# Mutating a nanobody against a bacterial MpsC domain protein

The target is the bacterial Na+-translocating membrane potential-generating system MpsC domain-containing protein.

Target sequence: MKNSIPRGEAEHQISQAIIRFEQEYMGRGPEEVRTVIFDDIIFVRLKGVLTPAEKQLANTEDNQKGRSLIKQVRQELLEKARPLLERIIIDITGCEIVSLHTDISIATGERVIIFTLVRALKFNA

Starting nanobody, numbered sequentially along the chain: QLQLVESGGGLVQAGGSMRLSCAASRNIFFNDMGWHRQAPGKQRELVAKIFRTRTDYADSVKGRFTISRDNTKNTVYLQMNSLKVEDTAVYYCAAYEIMFGLDYWGQGTQVTVSS

Predicted complex (target, then binder):
Amino acid sequence: MKNSIPRGEAEHQISQAIIRFEQEYMGRGPEEVRTVIFDDIIFVRLKGVLTPAEKQLANTEDNQKGRSLIKQVRQELLEKARPLLERIIIDITGCEIVSLHTDISIATGERVIIFTLVRALKFNA
Amino acid sequence: QLQLVESGGGLVQAGGSMRLSCAASRNIFFNDMGWHRQAPGKQRELVAKIFRTRTDYADSVKGRFTISRDNTKNTVYLQMNSLKVEDTAVYYCAAYEIMFGLDYWGQGTQVTVSS
């Protein structure tokens, strides 16, 4: 099944939606988002995702509990957001989601989100 | 807090057209938006819904009604063509916040289709 838009346009639309999602629901828009689609995988890398409050908590040298708490909160928020994120991906790509995987690096302020799809995406040109 | 205000209702002859508008008090990028209607003595029913670009319609209005949105104006529209007397109802705008499961409703606008 072919999409009606080019790969780069789909990747751009996903990045823009993720930026707005982070702004609306995670308290801060990321400094950078990069999306790559290949076969049945959508890979999204975000940089600069920590809020000022999270940066404060993460940069206390002796507070491993603070960093663990940030990770846990971010995981819980993403699980609540899963239905929304899946709706966005389906809207843009026309393809259903099999799984969503994510992690955040507190030390670098980077997040990765990976969607796996029920089929490989095909693009024109 | 999301507030919804409908406008555009009124009296129209069968076969005519009418456009309803629903103005939202803040951005609706991530809301399921929809139109419902309630005819006298009947239960409220879904007419049309939209999420981003995907639309869905009740069978009774498919091909005659079109839902659309303008995100720059935080507004959702219902274009109603080939109106029938049975389309007479109070039309309600609704928003559903997917992440938190919250529903928001407008106060409704009357549409009356005369034969």

Every structure and binding outcome here is a prediction from a modelled interface, not a measurement.

## What does F51Y do in CDR2?

Predicted binding is sharply reduced. In the starting nanobody, Phe51 rests against Leu84 and Arg87 on a target helix. Tyrosine adds only a hydroxyl, yet the variant cannot be placed reliably on the target. The ring may occupy a snug spot with no room or partner for a polar tip. The starting design remains the running best.

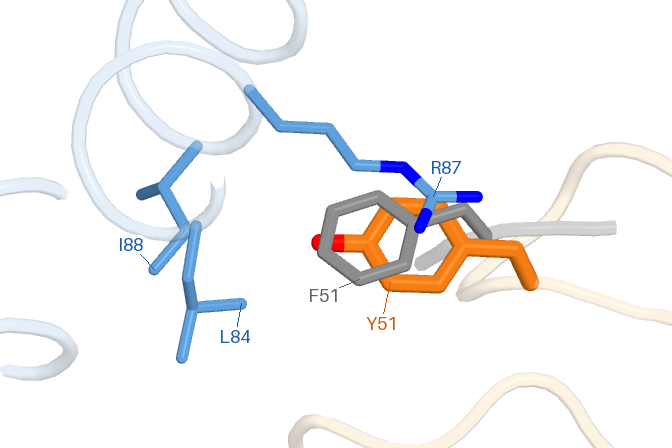
F51Y, with the old side chain in gray, the new one in orange, and target residues Leu84, Arg87 and Ile88 in blue. In every panel, a dashed line is a polar contact in that particular model; only those that persist from model to model count as bonds in the text.

## How does M99L fare in CDR3?

The modelled interaction gets much weaker. The binder's Met99 lies among target Tyr25, Leu77, Lys80 and Ala81, while the leucine variant has no dependable bound arrangement. Both side chains are hydrophobic, so shape is the likelier issue: slender, flexible methionine may thread into a space that branched leucine cannot. Met99 stays.

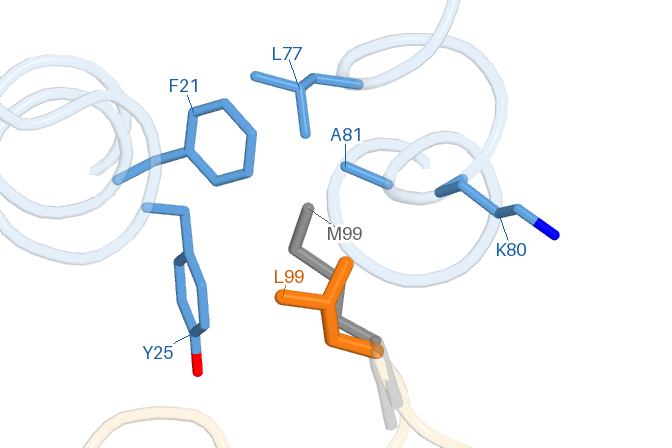
M99L beside target Phe21, Tyr25, Leu77, Lys80 and Ala81.

## What happens with F51R?

This mutation is predicted to be strongly deleterious. It removes the CDR2 ring that meets target Leu84 and Arg87, and no trustworthy complex emerges. Arginine would bring a positive charge next to a greasy leucine and another arginine, a plausible mismatch with both. The variant is dropped.

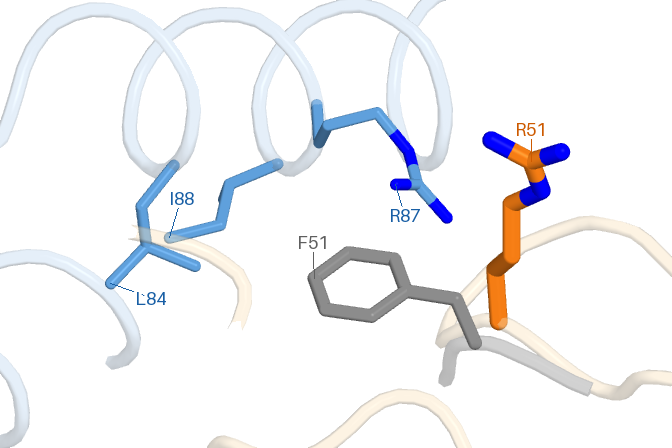
F51R, laid onto the earlier design's pose, with target Leu84, Arg87 and Ile88.

## What does F100I change in CDR3?

Predicted binding is reduced. The binder's Phe100 leans on target Tyr25, pairing two aromatic side chains. With isoleucine, the nanobody's position is too uncertain to read new contacts. A compact, branched side chain probably cannot replace the broad face of the ring, and Phe100 is retained.

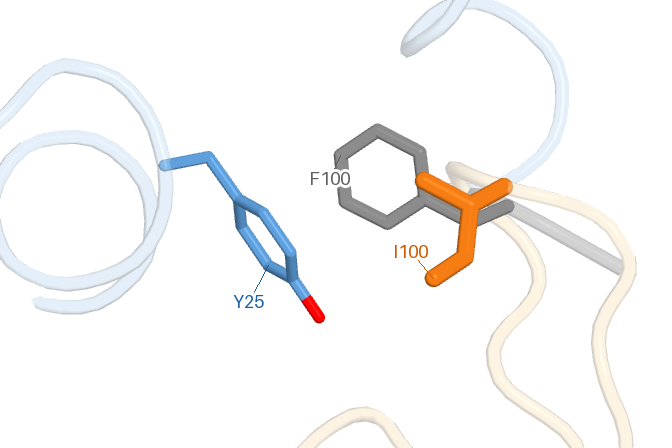
F100I next to target Tyr25.

## How does R52I play out in CDR2?

The modelled interaction gets stronger. The binder's Arg52 touches target Asp91 and forms a salt bridge with it. Ile52 gives up the charge pairing but stays in contact, and nearby binder Arg54 gains hydrogen bonds to the backbone of target Ile90 and Asp91.

A salt bridge can be worth less than it looks, since both charges must shed water to form it. Here a smaller, nonpolar side chain may let the loop settle more favorably. R52I joins the running best.

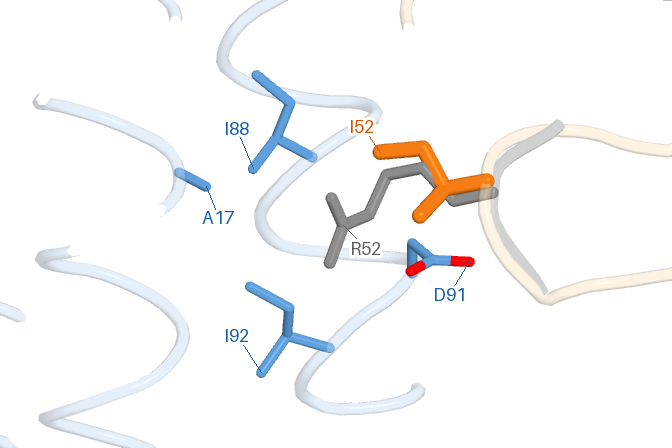
R52I with target Ala17, Ile88, Asp91 and Ile92.

## What is the effect of F30Y in CDR1?

It is predicted to be roughly neutral. The binder's Phe30 sits amid target Arg20, Phe21, Glu24, Tyr25, Leu84 and Ile88, spanning two helical stretches. Tyr30 keeps these contacts except the one with Glu24, and adds a hydrogen bond to the backbone of target Ala17. That bond may just repay the cost of burying a hydroxyl. The running best keeps Phe30.

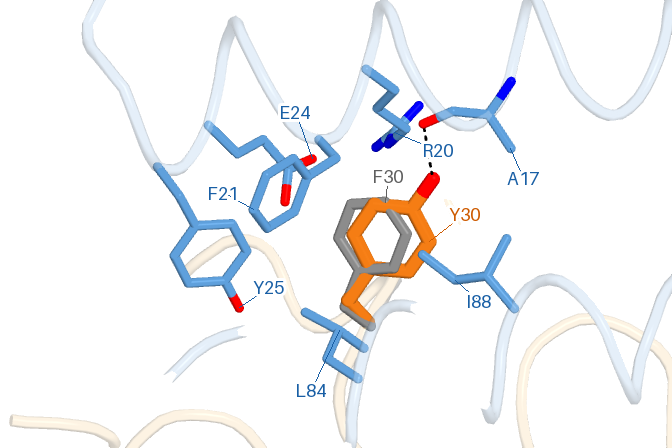
F30Y among target Ala17, Arg20, Phe21, Glu24, Tyr25, Leu84 and Ile88.

## Where does I52T lead?

Predicted binding is reduced. Where the binder's Ile52 simply presses against target Asp91, Thr52 hydrogen-bonds to it. Meanwhile binder Thr53 and the backbone of binder Arg54 each lose a hydrogen bond to that aspartate. The new hydroxyl may compete with its CDR2 neighbors or shift the loop, a reminder to judge a new bond alongside what it displaces. Ile52 stays.

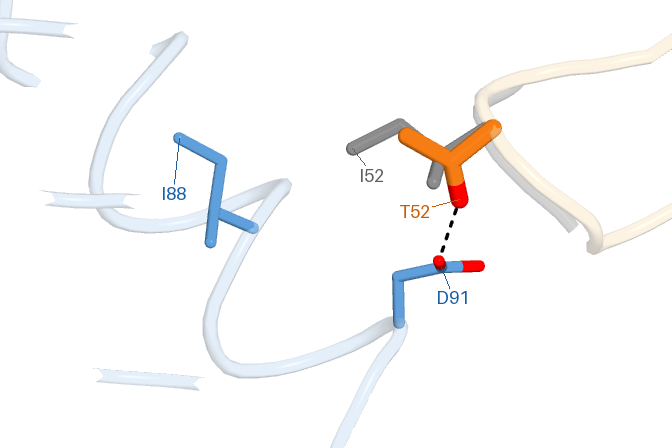
I52T near target Ile88 and Asp91.

## How does the nanobody respond to F51S?

The modelled interaction becomes far weaker. In the running best, Phe51 touches target Leu84, Arg87, Ile88 and Asp91. The serine variant finds no convincing position on the target and is discarded. Such a small, polar side chain would presumably leave a gap where the ring covers the helix.

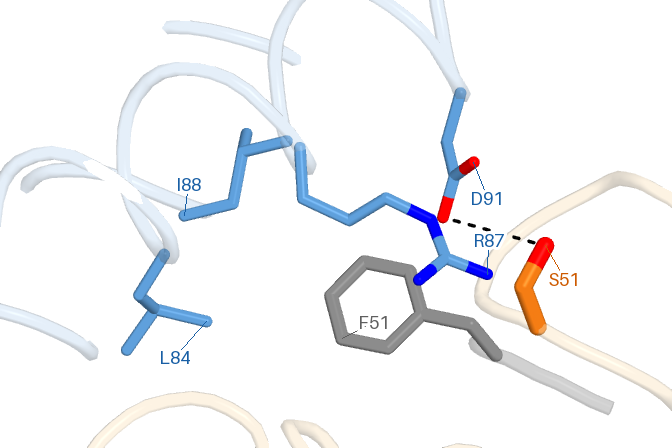
F51S with target Leu84, Arg87, Ile88 and Asp91.

## What about F51Q?

F51Q is predicted to be very harmful. Glutamine is longer than serine and could reach further toward target Leu84 and Ile88, but the bound geometry is again unresolved. Taken with the tyrosine, arginine and serine variants, this suggests that the site prefers a flat, wholly nonpolar side chain. The binder keeps Phe51.

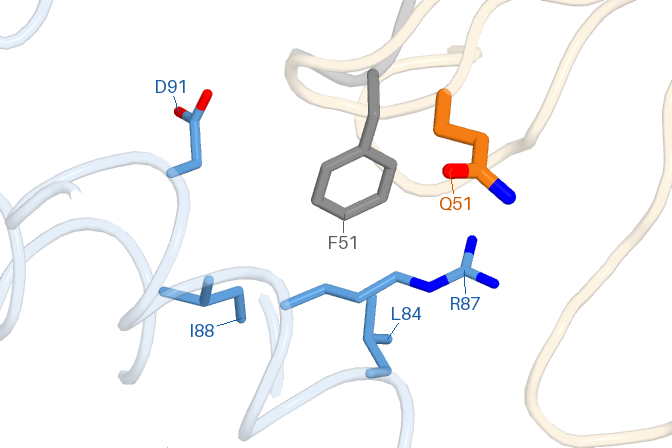
F51Q facing target Leu84, Arg87, Ile88 and Asp91.

## What does R54H do in CDR2?

Predicted binding is essentially unchanged. The binder's Arg54 lies against target Asp91, hydrogen-bonds to the backbone of Ile90 and Asp91, and also bonds to Asp91 through its own backbone. His54 replaces all this with a side-chain hydrogen bond to Asp91. That polar link appears to be an adequate substitute, but with no clear gain, Arg54 remains.

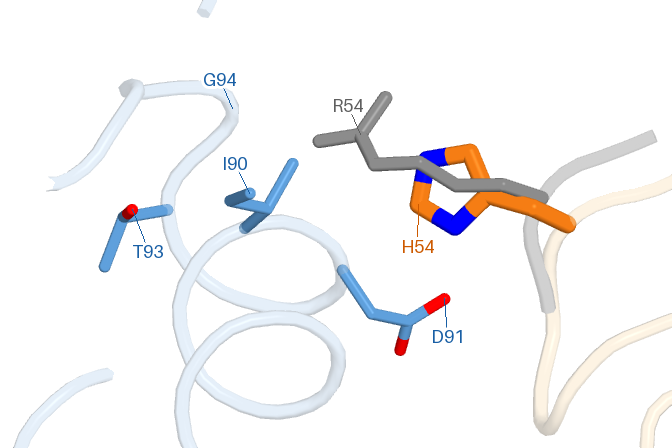
R54H alongside target Ile90, Asp91, Thr93 and Gly94.

## How does R54F compare?

The modelled interaction weakens relative to the running best. Binder Phe54 preserves the hydrogen bond from its own backbone to target Asp91, but arginine's side-chain contacts with Ile90 and Asp91 disappear. Unlike arginine or histidine, phenylalanine has no polar side-chain atoms to offer, which likely explains the difference. The mutation is set aside.

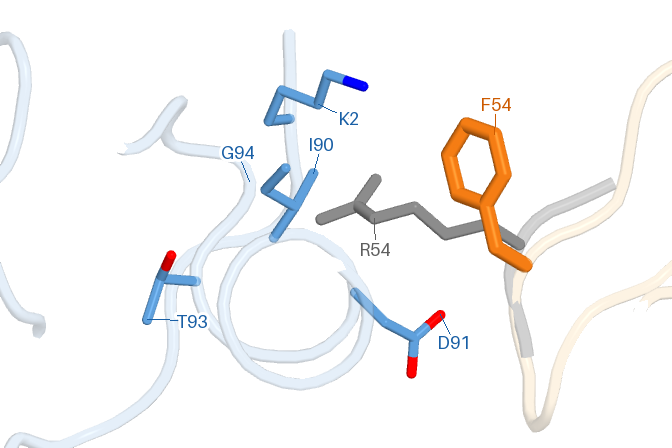
R54F with target Lys2, Ile90, Asp91, Thr93 and Gly94.

## What comes of F30M?

This CDR1 mutation is predicted to be deleterious. Met30 reaches the same target residues as Phe30, including Phe21, Tyr25, Leu84 and Ile88. Over in CDR2, however, binder Ile52 loses touch with target Asp91, and binder Arg54 loses its bond to the backbone of target Ile90.

Having the same neighbors does not guarantee the same fit. A rigid ring, whether phenylalanine or tyrosine, may fill this site and steady the nanobody better than a flexible chain. Phe30 is kept.

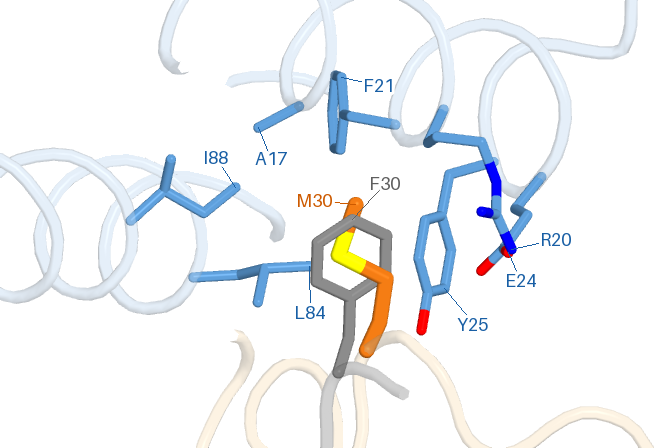
F30M surrounded by target Ala17, Arg20, Phe21, Glu24, Tyr25, Leu84 and Ile88.

## What happens with N27R in CDR1?

Predicted binding stays about the same. In the running best, Asn27 only grazes target Arg20 and Glu24. Arg27 lies against Glu24 and forms a salt bridge with it. The charges are complementary, but the cost of dehydrating them and fixing a long side chain in place may cancel the benefit. N27R is not carried forward.

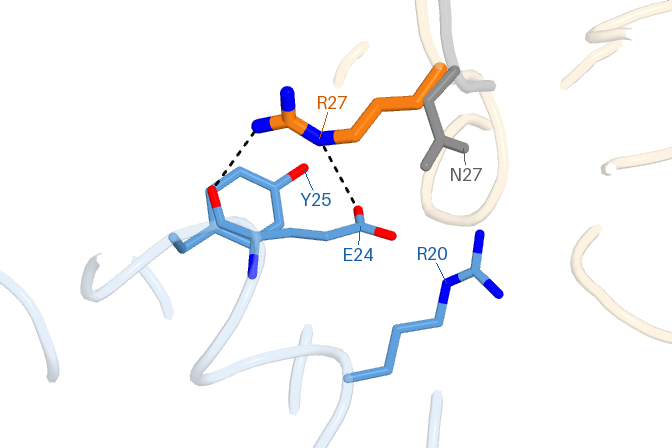
N27R near target Arg20, Glu24 and Tyr25.

## How does T53S fare in CDR2?

The swap is predicted to be harmless, with no clear advantage. The binder's Thr53 hydrogen-bonds to target Asp91 through both side chain and backbone. Ser53 retains only the side-chain bond, while binder Asn27 picks up a bond to target Arg20. The hydroxyl common to serine and threonine probably makes them near equivalents here. The running best is unaltered.

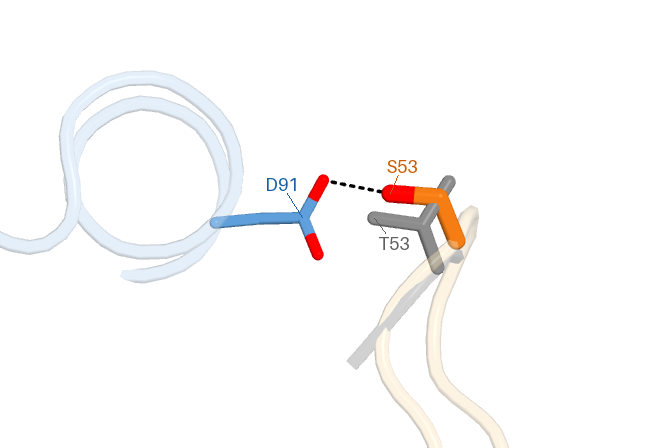
T53S beside target Asp91.

## What does N31M do in CDR1?

Predicted binding is improved. Neither Asn31 nor Met31 of the binder makes a consistent contact with the target, so the contacts do not explain the gain. An indirect effect on the loop that carries Phe30 is possible, though speculative. N31M joins R52I in the running best.

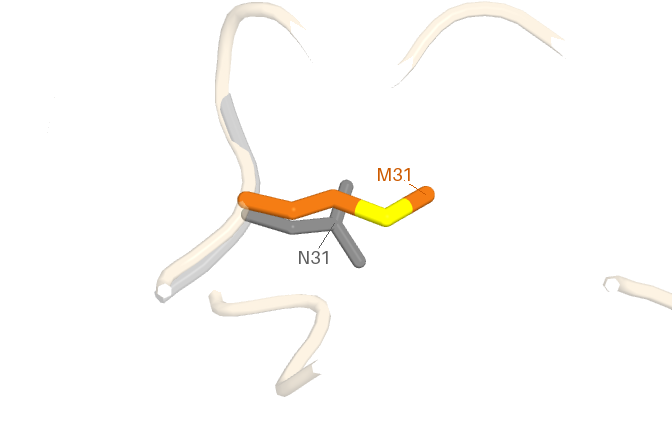
N31M, with no target residue close enough to be drawn.

## What is the effect of R54Y?

It is predicted to be harmful. Like phenylalanine at this CDR2 position, Tyr54 keeps only the hydrogen bond from its backbone to target Asp91, losing arginine's bonds to the target backbone. Tyrosine does carry a hydroxyl, but its long, rigid ring may hold that group away from the partners that arginine and histidine reach. Arg54 stays.

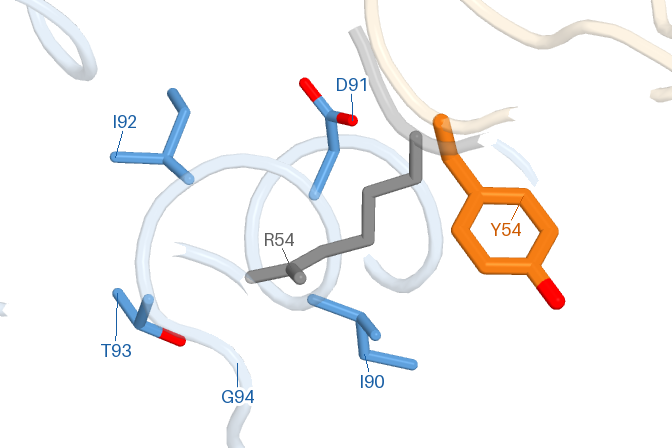
R54Y with target Ile90, Asp91, Ile92, Thr93 and Gly94.

## Where does T53Y lead?

The modelled interaction gets stronger. The binder's Thr53 engages only target Asp91. Tyr53 gives up the side-chain hydrogen bond, keeps the backbone one, and spreads against target Gln13, Asp91 and Ile92.

Other binder residues adjust. Ile52 trades its packing against Asp91 for a hydrogen bond from its backbone, Met99 gains contact with target Leu84 as Phe51 loses it, and Arg54 releases the backbone of target Ile90. The extra surface covered by the ring is a likely source of the gain, though these shifts may contribute. T53Y enters the running best.

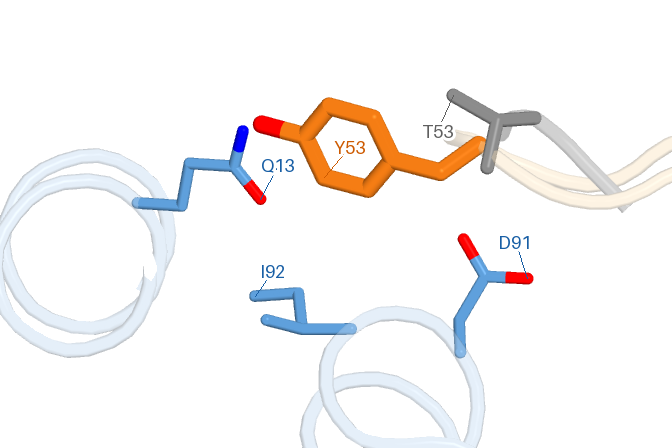
T53Y with target Gln13, Asp91 and Ile92.

## How does M99P play out in CDR3?

Predicted binding is greatly reduced. The binder's Met99 now touches target Tyr25, Lys80, Ala81 and Leu84, whereas Pro99 reaches only Tyr25 and Leu84. Proline is short and constrains the backbone, so it may distort the loop as well as leave space unfilled. As with leucine, the result points to a need for methionine's reach and flexibility. Met99 is retained.

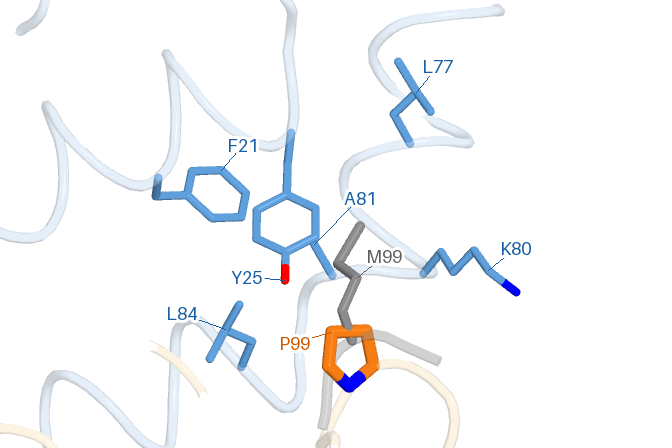
M99P among target Phe21, Tyr25, Leu77, Lys80, Ala81 and Leu84.

## The final design: N31M + R52I + T53Y

The best design overall carries N31M + R52I + T53Y. Its predicted binding is greatly improved over the starting nanobody, and its interface is modelled with confidence.

Final sequence: QLQLVESGGGLVQAGGSMRLSCAASRNIFFMDMGWHRQAPGKQRELVAKIFIYRTDYADSVKGRFTISRDNTKNTVYLQMNSLKVEDTAVYYCAAYEIMFGLDYWGQGTQVTVSS

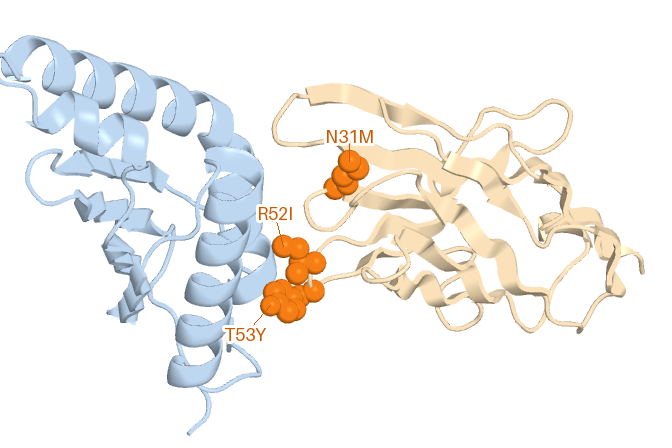
The whole final complex, with the target in pale blue, the binder in pale orange, and the side chains changed by N31M + R52I + T53Y as orange spheres.

## What does this target want from a binder?

The predictions favor closely fitting hydrophobic side chains on the helical surface around target Phe21, Tyr25, Leu84 and Ile88. Binder position 30 does best with an aromatic ring, either phenylalanine or tyrosine. Position 51 is stricter, preferring phenylalanine to every alternative tried. In CDR3, methionine is favored at 99 and phenylalanine at 100, both against target Tyr25. Binder Phe29, Ile98 and Asp32 also make contact, the last through a salt bridge to target Arg87, but no variant tests them.

Around target Asp91, the predictions favor a CDR2 loop that hydrogen-bonds through its backbone, with nonpolar isoleucine at 52, a broad tyrosine at 53, and arginine or histidine at 54 to supply a side-chain hydrogen bond. Methionine is also favored at binder position 31, for reasons that remain unclear.

The modelled results argue against polar or charged groups at binder position 51, leucine or proline at 99, removing the ring at 30 or 100, threonine at 52, and phenylalanine or tyrosine at 54. They also give little reason to chase salt bridges: adding one at 27 is predicted to be neutral, while replacing the one at 52 with an isoleucine contact is predicted to be beneficial.